Engineer: The starting design is an antibody Fv against a DUF2642 domain-containing protein from Bacillaceae, with residues numbered sequentially along each chain.

Target: MGRHVEKKHNISCKGDCLCRILKKYIQSVVTIRTKSGDILMGELQRVTKDCCVNIIEQEMVTPFVSDRLTVIRCEDIESFSVELSV

Starting design: VH: EVQLVESGGGLVQPGGSLRLSCAASGFGFQFSRMNWVRQAPGKGLEWVSYISPMASYIYYADSVKGRFTISRDNAKNSLYLQMNSLRAEDTAVYYCARTHRDIGSDYPQNAIGYWGQGTLVTVSS VL: DIVMTQSPLSLPVTPGEPASISCRSSQSLVDDDDDTYLDWYLQKPGQSPQLLIYLVSNRASGVPDRFSGSGSGTDFTLKISRVEAEDVGVYYCMQSLEGYTFGQGTRLEIK

Predicted structure:
């Protein structure tokens, strides 16, 4: 009878304004501020159907550099930025 | 000032190899999506290859797959194209090119906003 | 693959007159968020290509306002309201939705 609550609760990433916009920057370097205050910088790989954001970060550990996959829930994102180059 | 300077072009015989370089300056190369685009003499533009900022996405035109390898060295602000098994139809001016992002736009852009001067590759017996 | 077709391929124009170039794609260039990935480039004689218009109608930095783009879906038009001698060159449309594909080019010449 009232199934709207479950559909509303399962709002796709299209209903999340940050992740809807963010998925247009796949393959770009983005900086993400989480609601907990963490700042993440990396190449955006994908925004999943389940509203997760996959980022490849470069971790600097002298004398070498390594890449890691970091996954963030869309709901945990406060803001993001992308470098403008003009 | 954004600058992209290609080098490494020249005359090579069919079946030979050549490595193109592109020196970048005036922008954050490590954040930029980069391309190679070629133009045969008197002909139109043909996209050749693409590489993402961390090289986690790499794409090739079907005409060069398996023969060409794009790479980058972000510490040196340099883009490369290794060309193997060259054919006469690979004769072209090769441009180093950067995917554009407009200031103040919320819209993603895939347009190629900055182009080098090009380097000529001639494949001839 | 997406095929890009331009017309005309050669366009002689009297200075001060308008010019119009058409570009058609073999499939829609519109993504899920209604953005349309069609760009225009100019290659002047002896020069590298330069971006003129991105996302159908947005002029790139430094491009005079006599250049305008329009269209939707699969049909696109570049217009020059008053052609100047410096506008001579080859104009290319390009789709950037799935990889990159250029049209054949339109050579604009002063007659």
């Amino acid at each position: 009878m009232g199934r709207h609550v479950e559909k509303k609760h399962n709002i796709s990433c299209k209903g999340d304004c940050l992740c809807r916009i963010l998925k247009k920057y796949i393959q770009s370097v983005v900086t993400i501020r989480t609601k907990s205050g963490d700042i993440l910088m990396g190449e955006l790989q994908r925004v999943t159907k389940d509203c997760c954001v996959n980022i490849i970060e470069q971790e600097m550990v002298t004398p070498f550099v390594s890449d890691r996959l970091t996954v963030i829930r869309c709901e945990d994102i406060e803001s993001f930025s992308v470098e403008l180059s003009v | 000032e954004v600058q992209l300077v290609e080098s490494g072009g020249g005359l090579v015989q069919p079946g030979g190899s050549l490595r193109l370089s592109c020196a970048a300056s005036g922008f954050g190369f490590q954040f930029s999506r980069m391309n190679w685009v070629r133009q045969a003499p008197g002909k139109g533009l043909e996209w050749v290859s693409y590489i993402s900022p961390m090289a986690s996405y790499i794409y090739y035109a079907d005409s060069v797959k398996g023969r060409f390898t794009i790479s980058r060295d972000n510490a040196k602000n340099s883009l490369y194209l290794q060309m193997n098994s060259l054919r006469a139809e690979d004769t072209a001016v090769y441009y180093c090119a950067r995917t554009h992002r407009d200031i103040g736009s919320d819209y993603p852009q895939n347009a190629i906003g900055y182009w080098g001067q090009g380097t000529l590759v001639t494949v001839s017996s | 693959d997406i095929v890009m077709t331009q017309s005309p391929l050669s366009l002689p124009v009297t200075p001060g007159e308008p010019a119009s170039i058409s570009c058609r794609s073999s499939q829609s260039l519109v993504d899920d968020d209604d953005d349309t990935y069609l760009d225009w480039y100019l290659q002047k004689p002896g020069q590298s290509p330069q971006l003129l218009i991105y996302l159908v109608s947005n002029r790139a930095s430094g491009v005079p306002d006599r250049f305008s783009g329009s269209g939707s879906g699969t049909d696109f038009t570049l217009k020059i309201s008053r052609v100047e001698a410096e506008d001579v060159g080859v104009y290319y449309c390009m789709q950037s939705l799935e990889g990159y594909t250029f049209g054949q080019g339109t050579r604009l010449e002063i007659k």

How does it sit?

Analyst: Every structure and binding outcome here is computed, not measured. CDR-H2 lies against the target's strands: heavy-chain Tyr50 and Tyr59 hydrogen-bond to target Gln27, Ser52 and Ser56 to target Glu43, and Tyr57 to the backbone of target Gln45. Heavy-chain Phe31 covers target Val29, while CDR-H3 reaches the target's C-terminal loop. Light-chain Asp31, Asp33 and Asp35 form salt bridges with Lys24 on a target helix.

Engineer: What happens with heavy-chain P53L, Y59D and R101K plus light-chain D32T?

Analyst: This mutant is expected to be a weaker binder, and its pose is too uncertain to read. In the parent sequence, heavy-chain Pro53 rests on target Val29 and Glu43, Tyr59 bonds to Gln27, and Arg101 lies against Tyr25. A short aspartate may not reach Gln27, but no single mutation can be blamed.

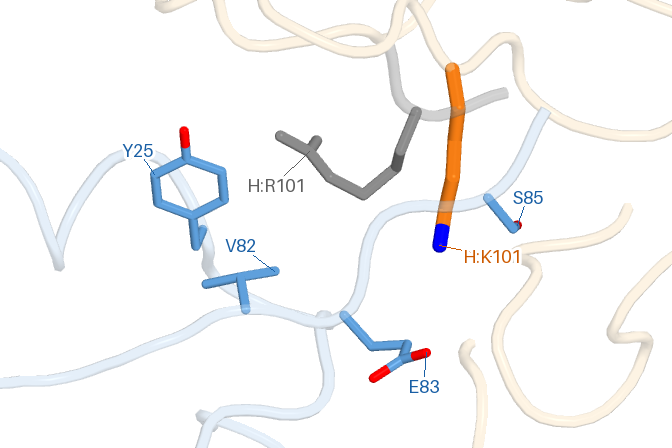
Heavy-chain R101K near target Tyr25, Glu83 and Ser85, with the old side chain gray, the new one orange and target residues blue. Throughout, dashed lines are the polar contacts of just the one model drawn; some don't hold up in repeat predictions, and the text doesn't count them.

Engineer: How about heavy-chain S52K, S56K and G104L with light-chain D35S?

Analyst: It is a large predicted loss, with no reliable pose. Both heavy-chain serines bonded to target Glu43, and lysines may be too long for that spot despite their complementary charge. Light-chain Ser35 also lacks the charge that paired with target Lys24. Heavy-chain Gly104 had no regular contact to lose.

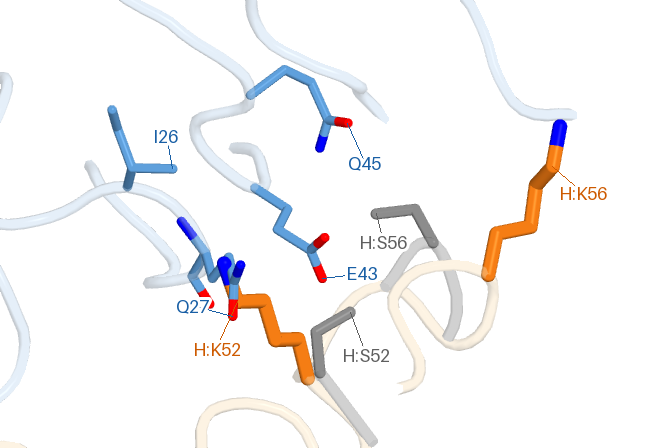
Heavy-chain S52K and S56K laid onto the earlier pose, near target Gln27, Glu43 and Gln45.

Engineer: And heavy-chain Y59G, I103Y and Y114N with light-chain D31L?

Analyst: That is predicted to weaken binding sharply, and the antibody cannot be placed with confidence. The mutations remove side chains that bonded to target Gln27 and Lys24, which may matter. They also replace heavy-chain Ile103, which nestled against target Leu84 and Val86, and Tyr114, which only grazed that loop.

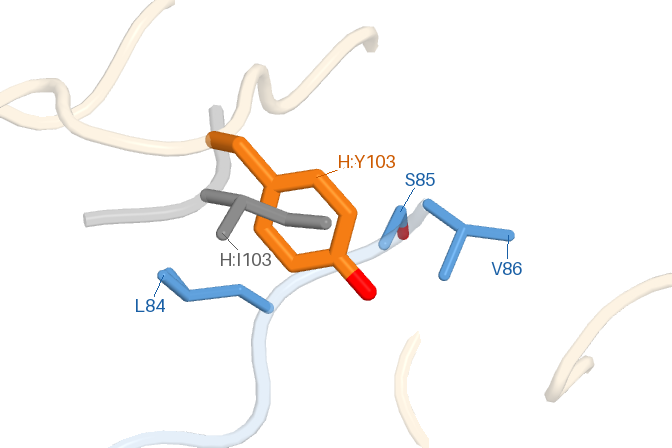
Heavy-chain I103Y beside target Leu84, Ser85 and Val86.

Engineer: What about P53K, A55K, I103V and D106W, all in the heavy chain?

Analyst: The combination is computed to be very unfavorable, again without a trustworthy pose. Lysines at 53 and 55 might crowd the CDR-H2 turn beside target Val29 and Glu43. Valine offers target Leu84 and Val86 less surface than isoleucine, and Asp106 had no lasting contact.

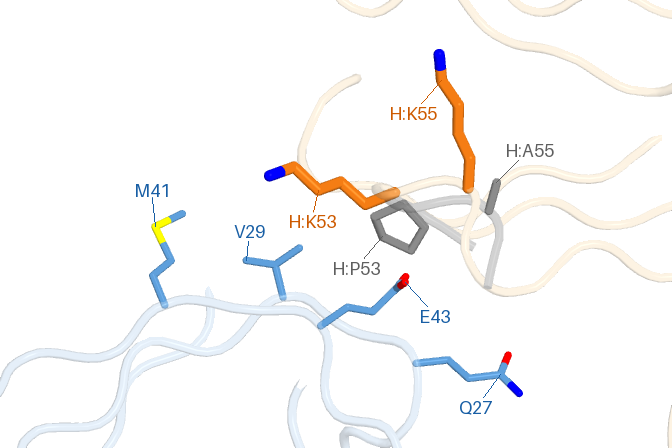
Heavy-chain P53K and A55K near target Gln27, Val29, Met41 and Glu43.

Engineer: What does heavy-chain G104M do alone?

Analyst: It is predicted to be neutral. Neither residue holds a steady contact, so methionine's greasy side chain apparently finds nothing to cover. Heavy-chain Pro53 loses its packing on target Glu43 and Ser56 its bond to Gln45, at no evident cost. The parent sequence stays.

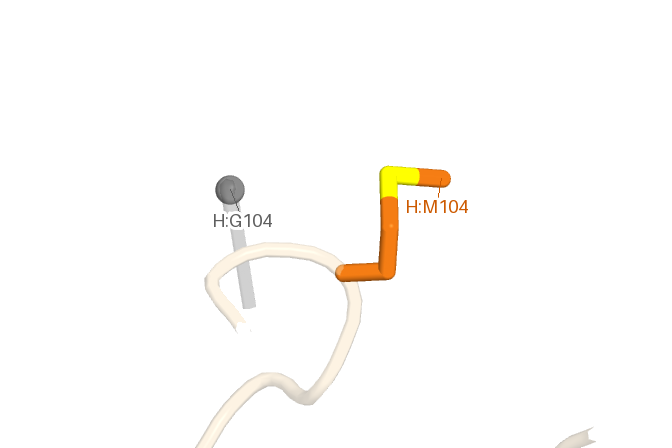
Heavy-chain G104M, with the old binder laid onto the new pose and no target residue close enough to draw.

Engineer: And heavy-chain R101W?

Analyst: Predicted binding is about the same, so it is not kept. Arginine lay against target Tyr25, whereas tryptophan leans on Leu84, and heavy-chain Tyr107 picks up target Lys24. This looks like an even trade of packing partners.

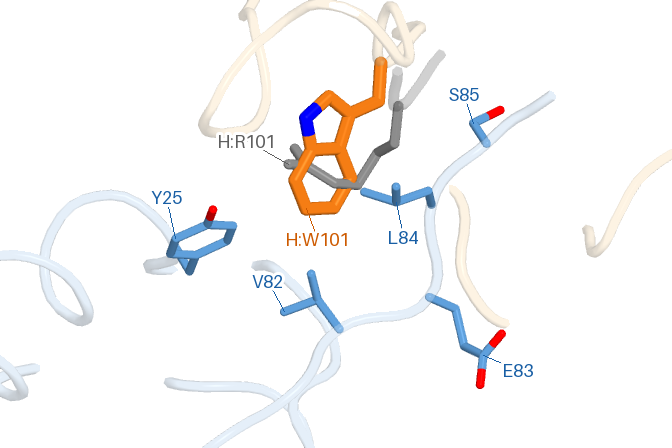
Heavy-chain R101W among target Tyr25, Glu83, Leu84 and Ser85.

Engineer: How does heavy-chain Y107W fare?

Analyst: There is no predicted gain or loss. Tyrosine only brushed target Tyr25, and the larger indole settles on target Ile21. That hydrophobic contact may be too peripheral to count, and the parent sequence is unchanged.

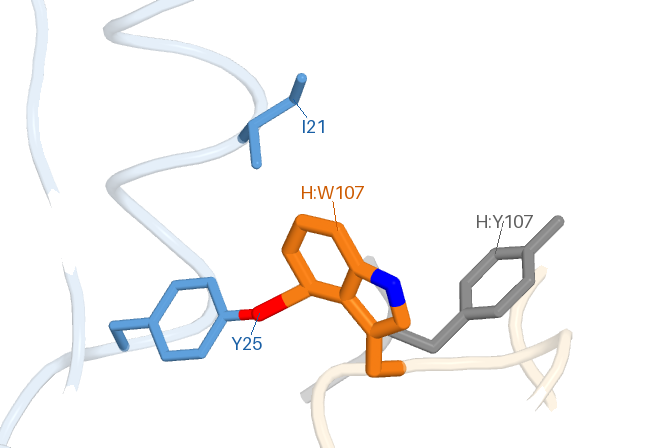
Heavy-chain Y107W with target Ile21 and Tyr25.

Engineer: What about heavy-chain Y57F?

Analyst: This mutant is expected to be a much stronger binder, and it becomes the parent sequence. The ring still lies on target Gln27 and Gln45, but the hydrogen bond to the Gln45 backbone goes, as does heavy-chain Pro53's packing on target Glu43. Those losses don't explain the gain. Perhaps burying the hydroxyl cost more than its bond repaid.

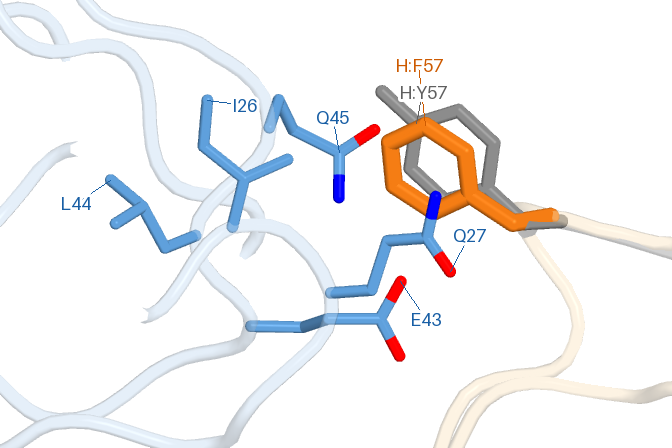
Heavy-chain Y57F near target Gln27, Glu43, Leu44 and Gln45.

Engineer: What comes of heavy-chain F31M, P53T and Y114I with light-chain D33M?

Analyst: They are predicted to be strongly deleterious. Heavy-chain Met31 keeps target Val29 and Met41 and adds Glu83, while Thr53 gains hydrogen bonds to target Glu43. However, heavy-chain Ile114 loses tyrosine's bond to the target Val86 backbone, and light-chain Met33 touches target Lys24 without a salt bridge. Those losses, or giving up proline's rigidity, may outweigh the new bonds.

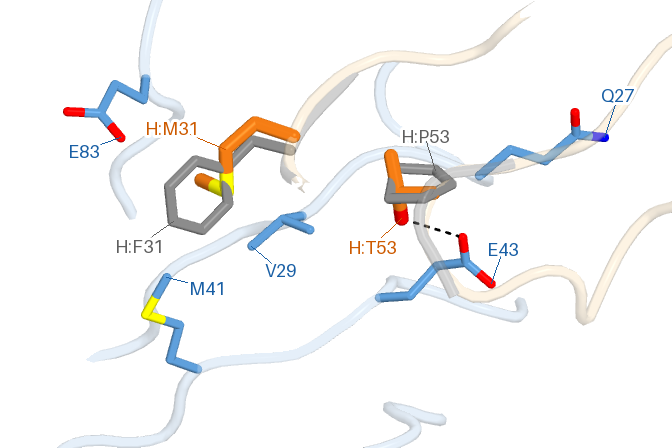
Heavy-chain F31M and P53T near target Val29, Met41, Glu43 and Glu83.

Engineer: And heavy-chain G28P, R33K and R98K with light-chain D32E?

Analyst: This set is a predicted gain, and all four mutations enter the parent sequence. Heavy-chain Lys33 keeps arginine's packing on target Gln27 and adds packing and a hydrogen bond with Ser28, while heavy-chain Arg101 lets go of target Ser28 and Tyr25. Heavy-chain Pro28 makes no steady contact, though it could stiffen CDR-H1. Heavy-chain Lys98 only skims target Ser85, and light-chain Glu32 skims target Lys23. Lys33 is a plausible contributor, but nothing isolates it.

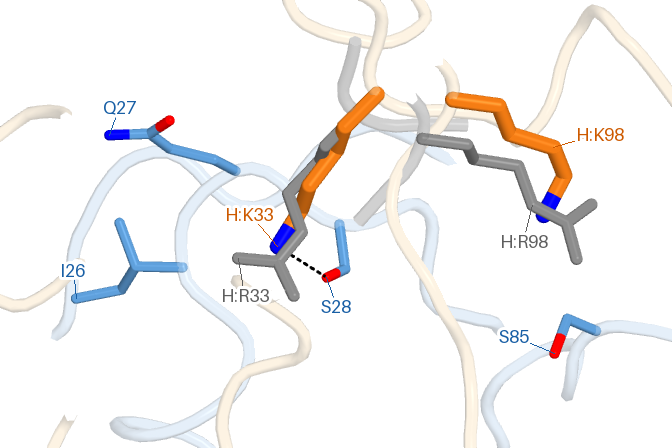
Heavy-chain R33K and R98K with target Ile26, Gln27, Ser28 and Ser85.

Engineer: How about heavy-chain F27W, S56P, R101G and Y114K?

Analyst: A much weaker binder is expected. Pro56 touches target Glu43 but cannot make serine's hydrogen bonds to it and Gln45. Gly101 gives up arginine's packing on target Leu84, and positions 27 and 114 lose their faint contact with target Val86. Heavy-chain Lys33 also leaves target Ser28, so the damage may be spread across several loops.

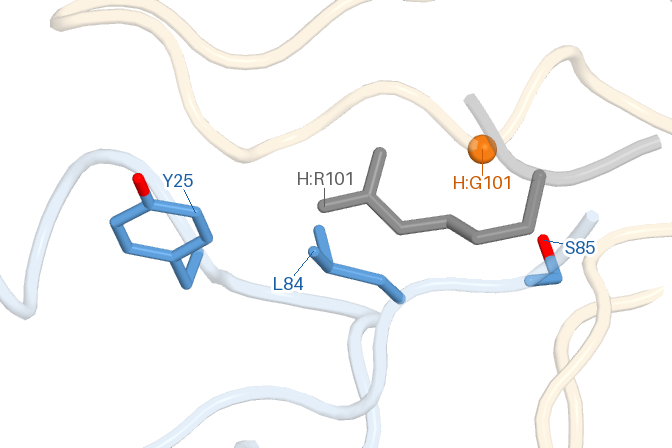
Heavy-chain R101G near target Tyr25, Leu84 and Ser85.

Engineer: What about heavy-chain F31L, Y50F, F57Y and Y107R?

Analyst: These are computed to be highly unfavorable together. Leu31 keeps target Val29 and Glu83, but Phe50 has no hydroxyl to bond with target Gln27. Arg107 loses the packing on target Lys24, a like charge, and heavy-chain Met54 slips off target Gln58. Tyr57 regains its bond to the target Gln45 backbone, yet it reverses an earlier predicted gain and may share the blame.

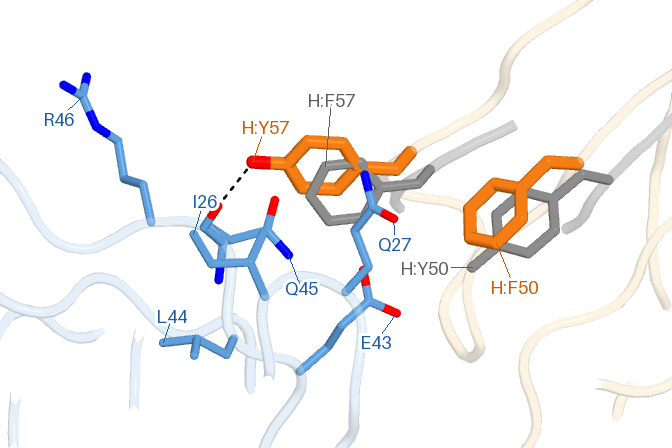
Heavy-chain F57Y and Y50F near target Gln27, Glu43, Gln45 and Arg46.

Engineer: What does heavy-chain Q109T do?

Analyst: Its predicted effect is neutral. Neither side chain engages the target consistently. Light-chain Tyr37 gains a hydrogen bond to target Lys24, perhaps adding little where three aspartates already gather. The parent sequence stands.

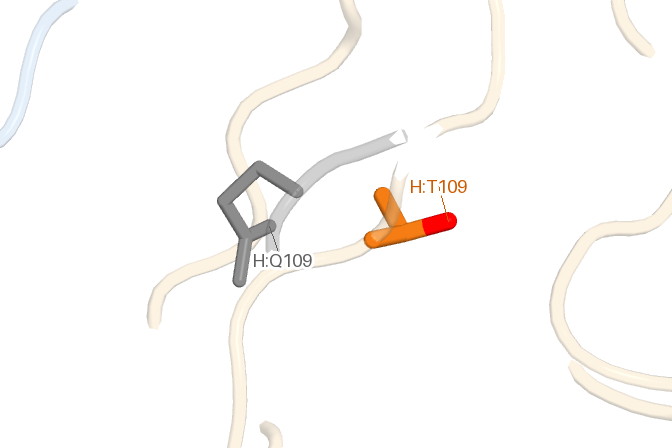
Heavy-chain Q109T, with the old binder laid onto the new pose and no target residue within drawing range.

Engineer: And heavy-chain Y107F?

Analyst: Binding is predicted to stay much the same, and the mutation is left out. Tyrosine rested on target Lys24, whereas phenylalanine has no persistent contact. Together with the tryptophan result, this suggests the position contributes little whichever of these rings it holds.

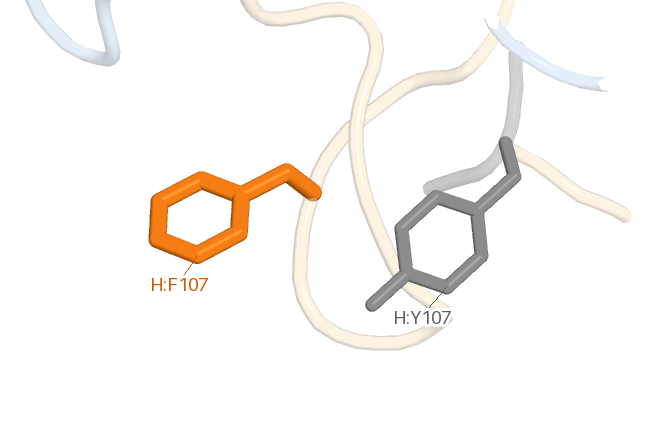
Heavy-chain Y107F, with the old binder laid onto the new pose and no target residue near enough to show.

Engineer: What happens with heavy-chain S56R and F57Y plus light-chain D35K and Y37D?

Analyst: The result is a steep predicted loss, and the pose shifts. Heavy-chain Arg56 trades serine's bonds to target Glu43 and Gln45 for packing on Glu43 and Ile56 and a salt bridge with Asp67. Heavy-chain Tyr57 bonds to target Gln45, but Lys33 leaves target Ser28. Light-chain Lys35 and Asp37 make no steady contact, and both positions 33 and 35 of that chain lose their salt bridges to target Lys24. Charge repulsion from Lys35 plausibly contributes.

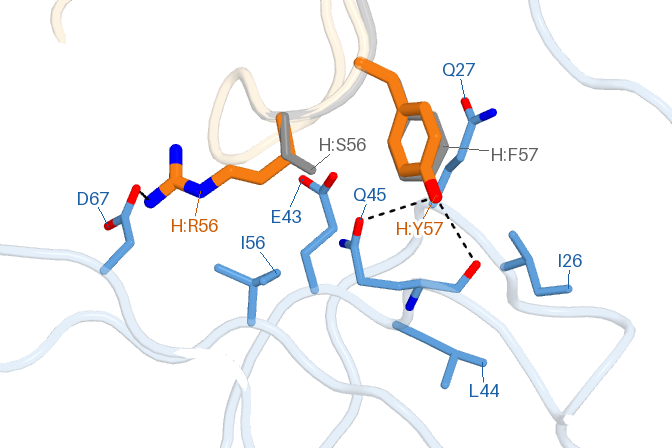
Heavy-chain F57Y and S56R, with the old binder laid onto the new pose, near target Gln27, Glu43, Gln45, Ile56 and Asp67.

Engineer: How about heavy-chain G26R, F31Y, P53I and Y59L?

Analyst: This mutant is predicted to weaken binding greatly, and no dependable pose emerges. Phe31 and Pro53 both covered target Val29, where a hydroxyl or a branched side chain may fit poorly. Leucine cannot make Tyr59's bond to target Gln27, and Gly26 merely grazed target Val86.

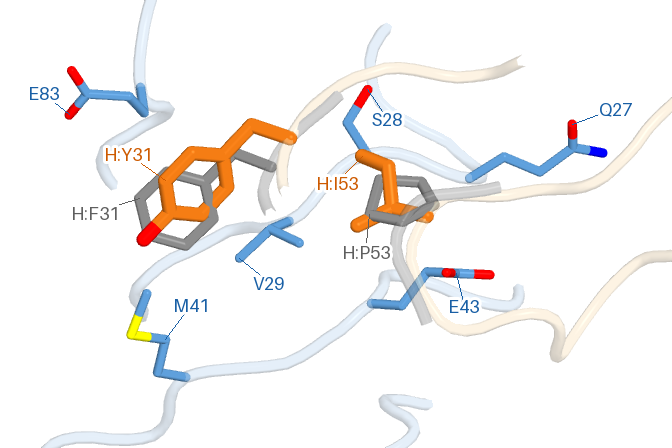
Heavy-chain F31Y and P53I near target Gln27, Val29, Met41, Glu43 and Glu83.

Engineer: Which design is best overall?

Analyst: The one carrying heavy-chain G28P, R33K, Y57F and R98K with light-chain D32E. It is expected to be a much stronger binder than the start, with moderate confidence in the modelled interface.

Final design: VH: EVQLVESGGGLVQPGGSLRLSCAASGFPFQFSKMNWVRQAPGKGLEWVSYISPMASFIYYADSVKGRFTISRDNAKNSLYLQMNSLRAEDTAVYYCAKTHRDIGSDYPQNAIGYWGQGTLVTVSS VL: DIVMTQSPLSLPVTPGEPASISCRSSQSLVDEDDDTYLDWYLQKPGQSPQLLIYLVSNRASGVPDRFSGSGSGTDFTLKISRVEAEDVGVYYCMQSLEGYTFGQGTRLEIK

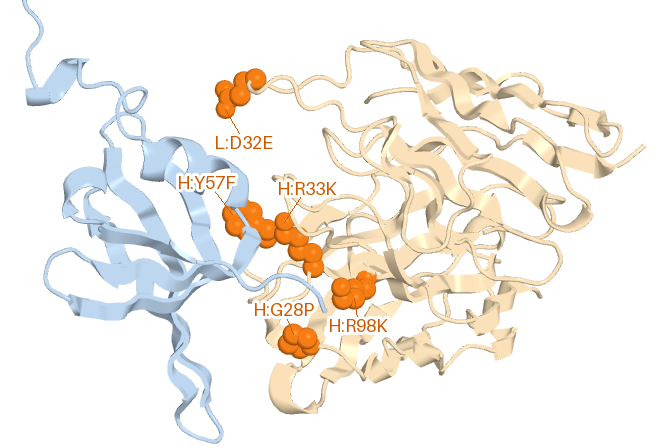
The final complex, with the target pale blue, the binder pale orange and side chains that differ from the start as orange spheres.

Engineer: So what does this target want from a binder?

Analyst: The predictions favor phenylalanine at heavy-chain 57, lying on target Gln27 and Gln45, the only gain traced to one mutation. The best design also has heavy-chain tyrosines at 50 and 59 bonding to target Gln27, small serines at 52 and 56 bonding to Glu43, Met54 against Ile56, Phe31 and Pro53 over Val29, and Lys33 reaching Ser28. Acidic side chains at light-chain 31, 33 and 35 meet target Lys24.

The predictions disfavor tyrosine at heavy-chain 57, along with mutants that put long basic residues in CDR-H2, replace heavy-chain Pro53 or Tyr59, or strip those light-chain acids, though these latter changes only appear in combinations. Single substitutions at heavy-chain 101, 104, 107 and 109 are tolerated but bring no predicted gain.